# Antibody Fv substitutions against Machinavirus ParB

The target was the chromosome partitioning protein ParB from Machinavirus, possibly a single domain of it.

Target sequence: MGTYREGPESTVTHRSHDYSVDALLDIAERHSLVQIPVSRIEWILNETTLDDERVKNADTDYPIIVLHEGSLYIVLDGAHRLAKAVAEGRDTIAAKILVPANLPKPVR

Starting Fv, with heavy (HC) and light (LC) chains each numbered sequentially: VH: QVQLVQSGAEVRKPGASVKVSCKASGDNFSKIAISWVRQAPGQGLEWMGSIFLLYGMRAYAQKFQGRVTITADESTSTAYMELSSLRSEDTAIYYCARGDELDPEIDSWGKGTLVTVSS VL: DIQMTQSPSTLSASIGDRVTITCRASEGIEEYLAWYQQKPGKAPKLLIYKGSNLHSGAPSRFSGSGSGTDFTLTISSLQPDDFATYYCQQYYTPRFTFGGGTKLEIK

Predicted starting complex, target first:
Amino acid sequence: MGTYREGPESTVTHRSHDYSVDALLDIAERHSLVQIPVSRIEWILNETTLDDERVKNADTDYPIIVLHEGSLYIVLDGAHRLAKAVAEGRDTIAAKILVPANLPKPVR
Amino acid sequence: QVQLVQSGAEVRKPGASVKVSCKASGDNFSKIAISWVRQAPGQGLEWMGSIFLLYGMRAYAQKFQGRVTITADESTSTAYMELSSLRSEDTAIYYCARGDELDPEIDSWGKGTLVTVSS
Amino acid sequence: DIQMTQSPSTLSASIGDRVTITCRASEGIEEYLAWYQQKPGKAPKLLIYKGSNLHSGAPSRFSGSGSGTDFTLTISSLQPDDFATYYCQQYYTPRFTFGGGTKLEIK
């Protein structure tokens, strides 16, 4: 179960490892901005606890970070931005796509 | 090669819940996806939800969101599907089905569990 | 959710016929489509995955084609064992959906 944590050090859990969001953002800077179908990734929102005010205030100018593994796109960062895009009825969302080889060393 | 062994037939009254089990034989339980698909008498296949064990994630069909819960116990290599607030329309054969960790198309099916909802 | 529309719902054919069944997705699903065969009283079994790849347990007379929204299952020369119901299924998103099925009957 993936968990978002607010605070001085944000992390995301993937396959029993915790990754620094700051580290993911640093890696993603080198990746191309692409548009991906919202329908491909919105399913994650059923597994994510979201804050309505954060969704309302999310800035979709910042691309989300997704991991492409097998046939799945897994949101590593930007769940509130994705939720805003869904609420606005968007067909696509701006993203940076990582593959497993791109992941940084986990913090845990 | 891989066998999926499901629990036996169930009879329930409307308003009750039912929990069906699906034990996977073979290795790599932690790296597979288990899907639950039902088929009412004379009807087509209807996907209910899946658990992706490698990721610890679940997906549910919109129709069943809020009524279905899919879980797994890695120590026994068993997945479970629980359907609550049963109605007569929930009478069906419930299949568990297995997909590969990276290619989740279904390549193995259990024999199905008949759930009958009647007053 | 992505809707999958199969046609025809019922098809009558004779042994030796070439049979074509179609499946249309409500939005683009690339090649992430599977075909299943189901006989009465039995669980379904996989025939084709990723649009066109024959599953190792399926006879070579079965083939799949298509990408995007339009997909076809073809049986090149119908055999007695092929009278069954066929389902397509998308796995482009983790919220899988099945087509309504095509029942293939003897003429």
């Amino acid at each position: 179960m993936g968990t978002y944590r607010e605070g001085p050090e944000s992390t995301v859990t993937h396959r029993s490892h915790d990754y620094s969001v700051d580290a993911l953002l640093d890696i993603a800077e080198r990746h191309s901005l692409v548009q991906i179908p919202v329908s491909r990734i919105e399913w994650i929102l059923n597994e994510t606890t979201l804050d309505d005010e954060r969704v309302k205030n999310a800035d979709t100018d910042y691309p989300i970070i997704v991991l492409h593994e097998g046939s799945l796109y897994i949101v590593l960062d930007g769940a509130h931005r994705l939720a805003k895009a869904v609420a606005e009825g968007r067909d696509t969302i701006a993203a940076k796509i990582l593959v497993p080889a791109n992941l940084p060393k986990p913090v845990r | 090669q891989v066998q999926l062994v499901q629990s036996g037939a169930e009879v329930r009254k409307p308003g009750a819940s039912v929990k069906v089990s699906c034990k996977a034989s073979g290795d790599n339980f932690s790296k597979i996806a288990i899907s639950w698909v039902r088929q009412a008498p004379g009807q087509g296949l209807e996907w209910m939800g899946s658990i992706f064990l490698l990721y610890g994630m679940r997906a549910y069909a919109q129709k069943f969101q809020g009524r279905v819960t899919i879980t797994a116990d890695e120590s026994t290599s068993t997945a479970y599907m629980e359907l609550s607030s049963l109605r007569s329309e929930d009478t069906a054969i419930y299949y568990c089905a297995r997909g590969d960790e990276l290619d989740p198309e279904i390549d193995s099916w259990g024999k199905g569990t008949l759930v009958t909802v009647s007053s | 959710d992505i809707q999958m529309t199969q046609s025809p719902s019922t098809l009558s054919a004779s042994i030796g016929d070439r049979v074509t069944i179609t499946c249309r997705a409500s939005e683009g699903i690339e090649e992430y489509l599977a075909w299943y065969q189901q006989k009465p009283g039995k669980a379904p079994k996989l025939l084709i995955y990723k649009g066109s790849n024959l599953h190792s347990g399926a006879p070579s007379r079965f083939s799949g084609s298509g990408s995007g929204t339009d997909f076809t299952l073809t049986i090149s020369s119908l055999q007695p064992d092929d009278f069954a119901t066929y389902y397509c299924q998308q796995y482009y998103t983790p919220r899988f959906t099945f087509g309504g099925g095509t029942k293939l009957e003897i003429k």

Nothing here was measured in a binding experiment, and every structure and outcome is a computational prediction.

## LC Y92S and T93E

In CDR-L3, LC Y92 packed against target R40 and hydrogen-bonded to it through the backbone, while LC T93 grazed target S39 and R40. Swapping in serine and glutamate left predicted stability about level, so the starting design remained the baseline.

LC S92 kept the backbone bond and added another hydrogen bond to R40, and LC E93 packed against that arginine. Together they may have made up for the missing ring.

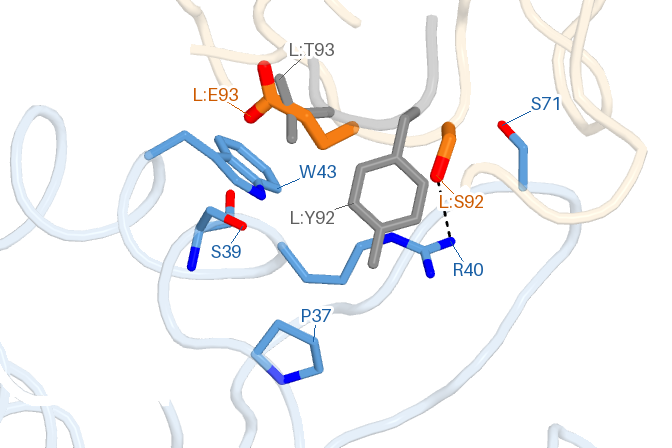
LC Y92S and T93E near target S39, R40 and W43, with old side chains gray, new ones orange and target residues blue. Only one of the repeated predictions is pictured each time, with dashes for its possible hydrogen bonds; only those that persist from model to model count as bonds in the text.

## LC Y92H and P94K

This variant changed the same tyrosine beside target R40, along with LC P94, which rested on target W43 and L72. The pair was predicted to destabilize the complex severely.

No reliable binding mode emerged. A charged, flexible lysine may be a poor replacement for a rigid proline on a hydrophobic patch, though the histidine could have contributed.

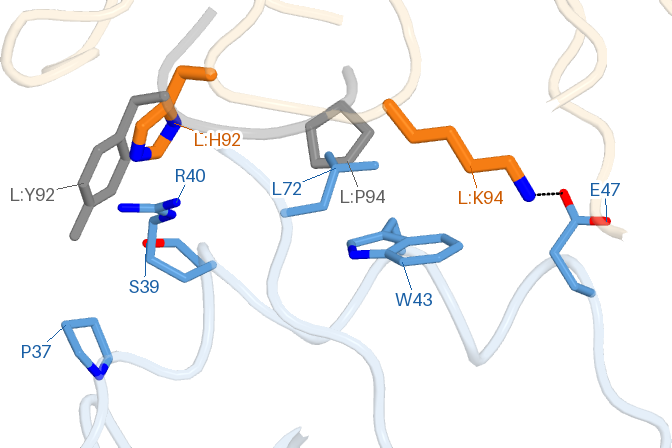
LC Y92H and P94K with target R40, W43 and L72.

## HC M57I and LC R95Q

HC M57 in CDR-H2 lay against target helix residues W43 and I44. LC R95 in CDR-L3 also touched W43 and hydrogen-bonded to target N46. Replacing both was expected to hurt.

The Fv could not be placed with confidence. Both new side chains were shorter, so poorer coverage of W43 is one possible explanation.

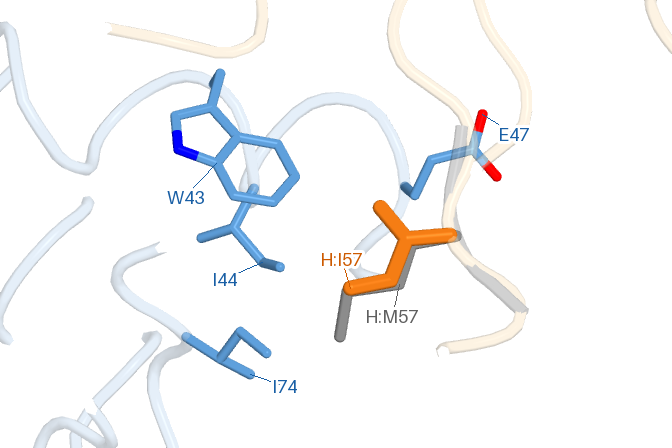
HC M57I beside target W43, I44, E47 and I74.

## HC R58I and LC Y92R

HC R58 in CDR-H2 formed a salt bridge with target E47, and LC Y92 sat against target R40. With isoleucine and arginine in their places, the complex was predicted to be far less stable.

The pose was too uncertain to read contacts from. The variant removed a positive charge facing a glutamate and added one facing an arginine, and either could have been costly.

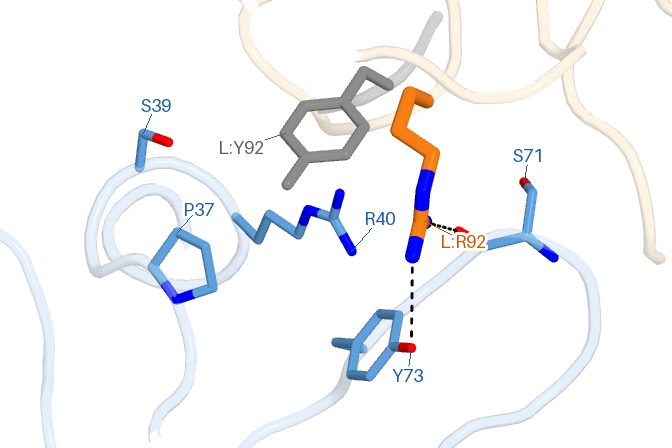
LC Y92R near target S39, R40 and S71.

## HC P104S and LC R95K

HC P104 in CDR-H3 only brushed target S71, while LC R95 contacted target W43 and N46. These substitutions were expected neither to help nor to hurt, and were not kept.

HC S104 hydrogen-bonded to S71. LC K95 still packed on W43, as a long aliphatic stem can, but lost the N46 bond. That bond may have been dispensable, or offset by the new one.

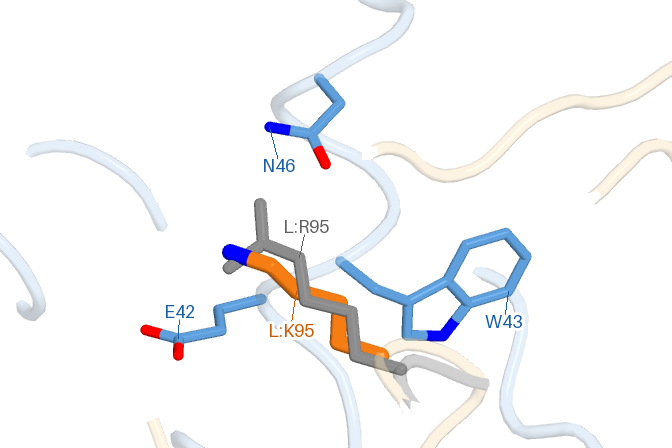
LC R95K with target E42, W43 and N46.

## HC F52G and Y55K

In CDR-H2, HC F52 lightly touched target L72. HC Y55 reached target H14, R15, E69, L72 and I74, with a hydrogen bond to E69. Exchanging both aromatics was expected to hurt badly.

The model found no dependable pose. Losing the tyrosine's broad contact with the target's strands seems the likelier cause, but glycine could also have loosened the loop.

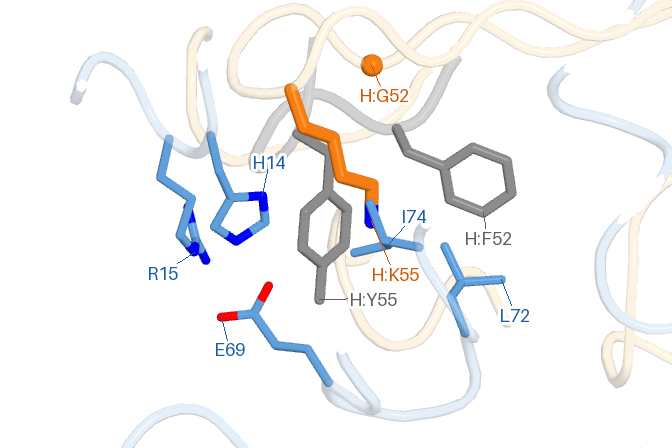
HC F52G and Y55K with target H14, R15, E69, L72 and I74.

## HC M57W and LC E30V

HC M57 covered target W43 and I44, and LC E30 in CDR-L1 made a salt bridge with target R40. Predicted stability hardly moved with this pair, and the baseline stood.

HC W57 extended its reach to target E47 and I74, while LC V30 made no lasting contact. The salt bridge from HC R58 to E47 also disappeared, so extra packing may have balanced two lost charge pairs.

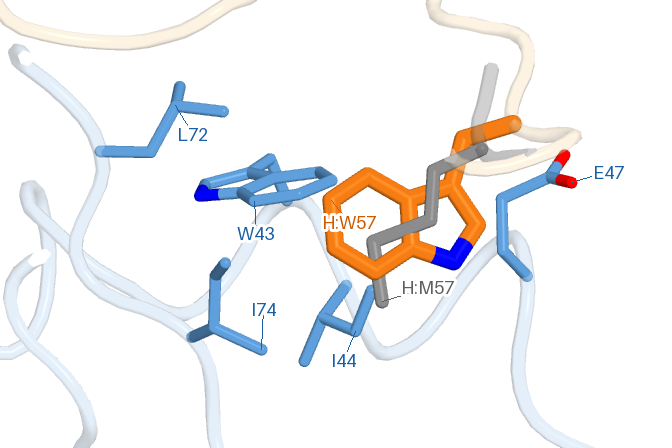
HC M57W against target W43, I44, E47 and I74.

## LC Y32E and T93S

LC Y32 in CDR-L1 packed on target loop residue S71, and LC T93 made only glancing contact with target S39 and R40. This variant was predicted to stabilize the complex greatly and became the new baseline.

LC S93 hydrogen-bonded to the S39 backbone, whereas LC E32 had no steady partner. HC F52 now packed on target L72, HC A59 packed on W43, and the backbone of framework residue HC Y60 bonded to N46, although HC Y55 lost a hydrogen bond to E69. The smaller side chains may have let the whole Fv seat differently, but neither can be credited alone.

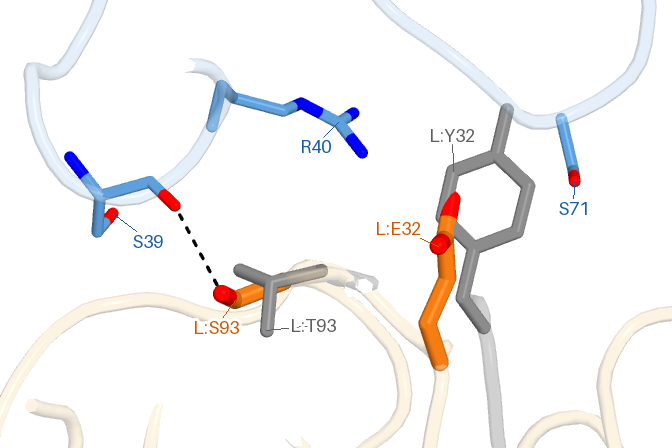
LC Y32E and T93S near target S39, R40 and S71.

## HC L54D and L102V

HC L54 in CDR-H2 leaned on target R15, and HC L102 in CDR-H3 by now only skimmed target G70 and S71. No real change in stability was predicted, so the substitutions were dropped.

HC D54 formed a salt bridge with R15, but HC K31 also came close to that arginine, and the repulsion may have cancelled the gain. HC V102 stayed marginal.

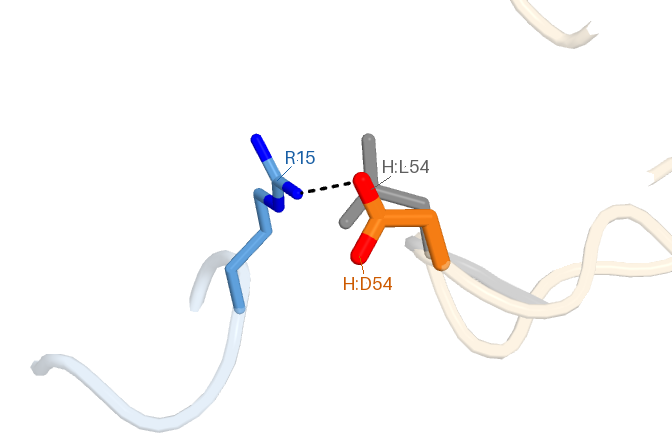
HC L54D beside target R15.

## LC Y92P and P94I

These substitutions replaced the CDR-L3 tyrosine on target R40 and the proline on target W43 and L72. A large destabilization was predicted.

No trustworthy pose came out. Although isoleucine is hydrophobic, adding one proline and removing another probably reshaped the loop.

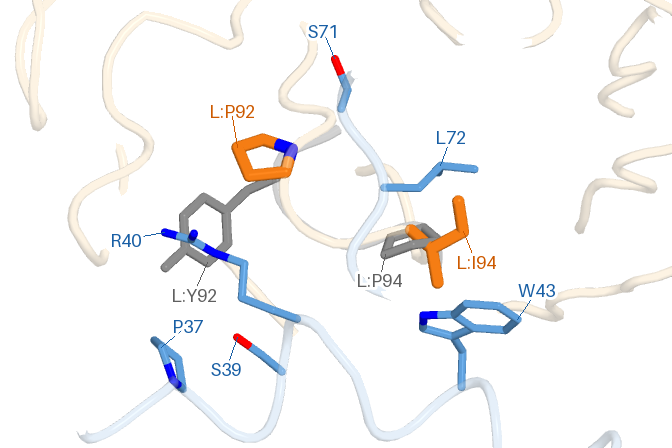
LC Y92P and P94I with target R40, W43 and L72.

## HC M57W and R58N

In the baseline, HC M57 touched target W43, I44 and I74, and HC R58 paired with target E47. The combination was expected to hurt substantially.

HC W57 again reached all four residues, but HC N58 kept only a backbone hydrogen bond to E47. HC Y55 lost its contacts with target E69, and HC Y60 its bond to N46. Tryptophan had been tolerated on the earlier baseline, which points tentatively to R58N. Since that earlier variant also lacked the salt bridge, arginine may contribute packing or loop positioning as well as charge.

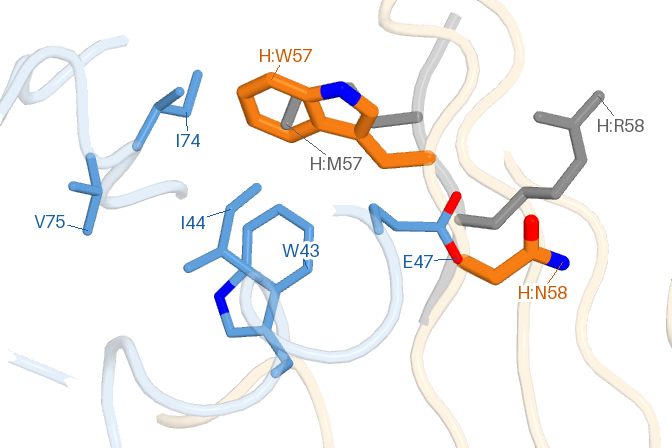
HC M57W and R58N with target W43, I44, E47 and I74.

## HC L102R and LC P94V

HC L102 lay at the fringe of target G70 and S71, while LC P94 bridged target W43 and L72. This pair was predicted to destabilize the complex sharply.

HC R102 hardly reached S71. LC V94 held W43 but lost L72, and HC Y60 stopped packing on target N46 and E47. Every variant lacking this proline had fared badly, suggesting that its shape mattered, although each carried a second substitution.

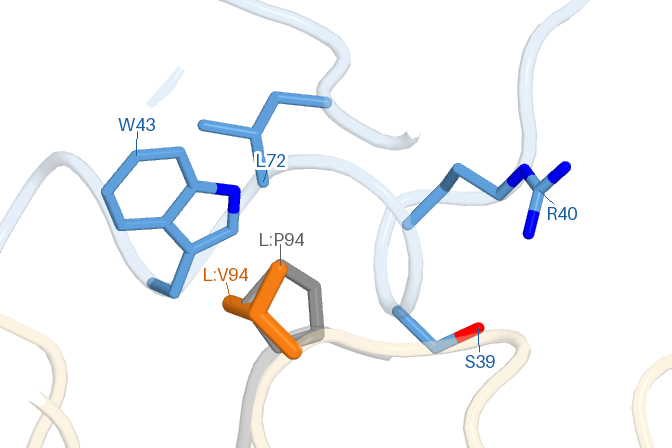
LC P94V near target W43 and L72.

## HC E101D and D103S

In CDR-H3, HC E101 used its backbone to hydrogen-bond with target S71, and HC D103 had no consistent target contact. The substitutions were expected to help, and both joined the baseline.

HC D101 kept the same backbone bonds, and HC S103 remained off the target, so the contacts did not explain the gain. A better-settled loop or less negative charge near target E69 is conceivable.

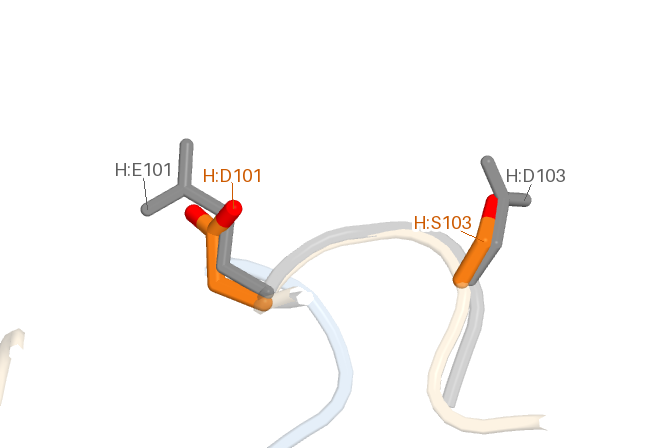
HC E101D and D103S, with no target residue close enough to draw.

## HC L54A and R58S

HC L54 packed on target R15, and HC R58 both packed against and salt-bridged to target E47. Shortening the two was predicted to destabilize the complex.

HC A54 and S58 retained only backbone hydrogen bonds to those partners. HC Y55 lost target H14, and HC Y60 lost its N46 bond and E47 packing. The small side chains probably gave CDR-H2 too little support.

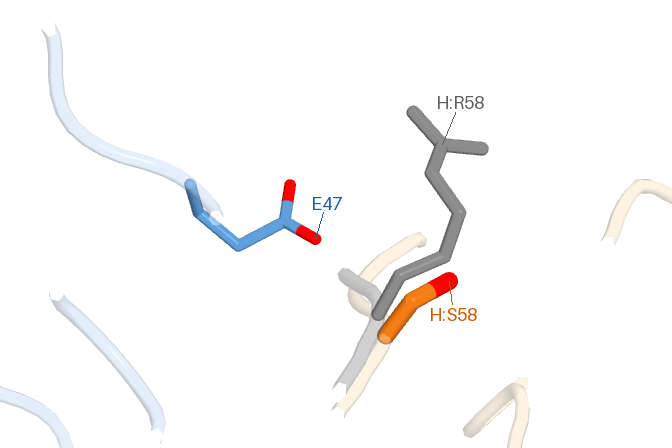
HC R58S beside target E47.

## HC L102S and LC Y92E

In this baseline HC L102 packed on target G70, and LC Y92 still lay against target R40. The variant was expected to hurt a great deal.

HC S102 kept only a faint G70 contact, and HC Y55 lost target H14. LC E92 gained a salt bridge to R40, but LC E30 and E32, which by then both paired with that arginine, lost theirs. A third carboxylate may simply have competed with the other two.

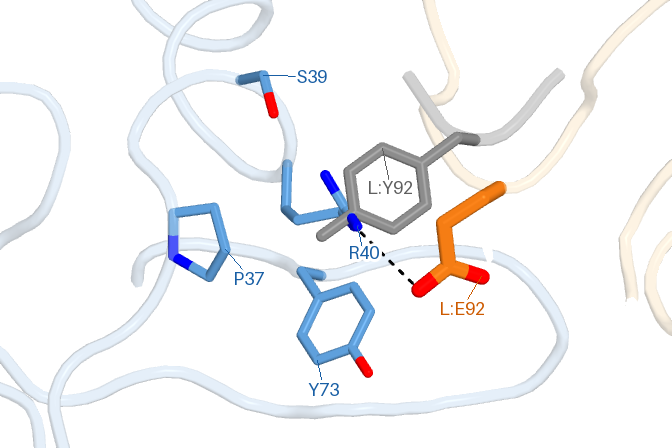
LC Y92E near target S39 and R40.

## HC G56D and I106F

Neither HC G56 in CDR-H2 nor HC I106 in CDR-H3 had steady contact with the target. Replacing them was predicted to stabilize the complex, and both substitutions were carried forward.

The new residues made no regular target contact either. Any benefit was presumably indirect, perhaps through loop conformation or packing within the Fv.

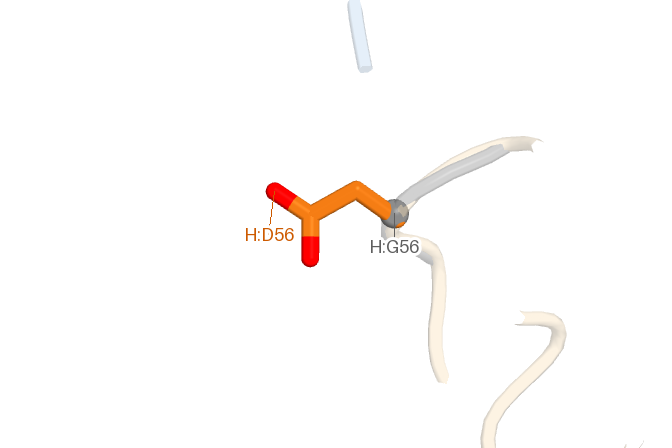
HC G56D, with no target residue near enough to show.

## HC L54F and R58L

Here the leucine on target R15 and the arginine paired with target E47 gave way to phenylalanine and leucine. This was expected to hurt, and the baseline was retained.

HC F54 and L58 still packed on their respective partners, but the salt bridge was gone and HC Y55 lost target H14. Hydrophobic contact alone apparently could not replace what arginine provided, though the phenylalanine may share the blame.

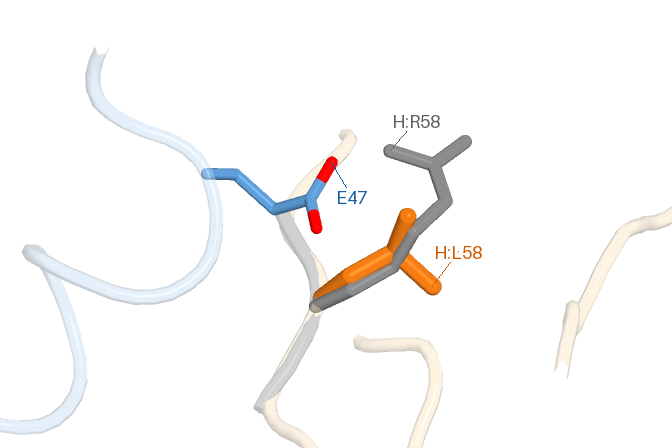
HC R58L beside target E47.

## The final design and what ParB favors

The best design combined LC Y32E and T93S with HC G56D, E101D, D103S and I106F. It was predicted to form a far more stable complex than the starting Fv, with a confidently modelled interface.

Final sequence: VH: QVQLVQSGAEVRKPGASVKVSCKASGDNFSKIAISWVRQAPGQGLEWMGSIFLLYDMRAYAQKFQGRVTITADESTSTAYMELSSLRSEDTAIYYCARGDDLSPEFDSWGKGTLVTVSS VL: DIQMTQSPSTLSASIGDRVTITCRASEGIEEELAWYQQKPGKAPKLLIYKGSNLHSGAPSRFSGSGSGTDFTLTISSLQPDDFATYYCQQYYSPRFTFGGGTKLEIK

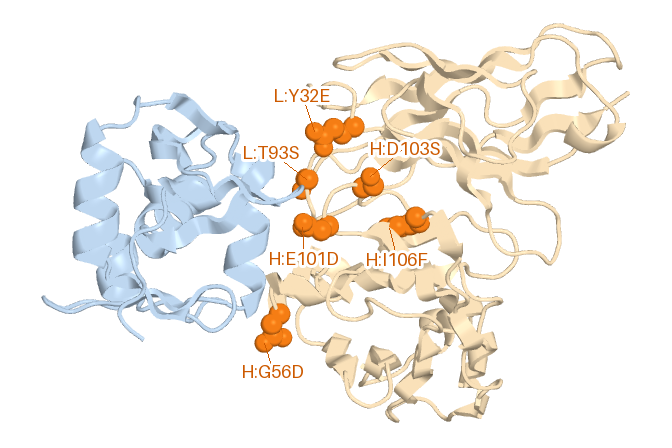
The final complex, with the target pale blue, the Fv pale orange and side chains that differ from the start as orange spheres.

The predictions favored hydrophobic coverage of target W43, I44, L72 and I74. That came from an aromatic pair at HC F52 and Y55, a long nonpolar side chain at HC 57, proline at LC 94 and a long basic residue at LC 95. HC Y55 also extended to target H14, R15 and E69, while framework residues HC Y60 and Q65 engaged N46.

Around that patch, the models favored arginine at HC 58 facing target E47, and glutamates at LC 30 and 32 facing target R40. LC Y92 packed on R40, and serine was its only tolerated replacement. A small hydroxyl side chain at LC 93 suited the backbone of target S39, while S71 was held largely by the CDR-H3 backbone.

Since every variant carried two substitutions, single-position lessons remain inferences. The predictions argued against replacing HC Y55, HC R58 or LC P94, and against crowding more charge around target R40. They did not reliably reward an added salt bridge, but did favor some loop substitutions away from the target.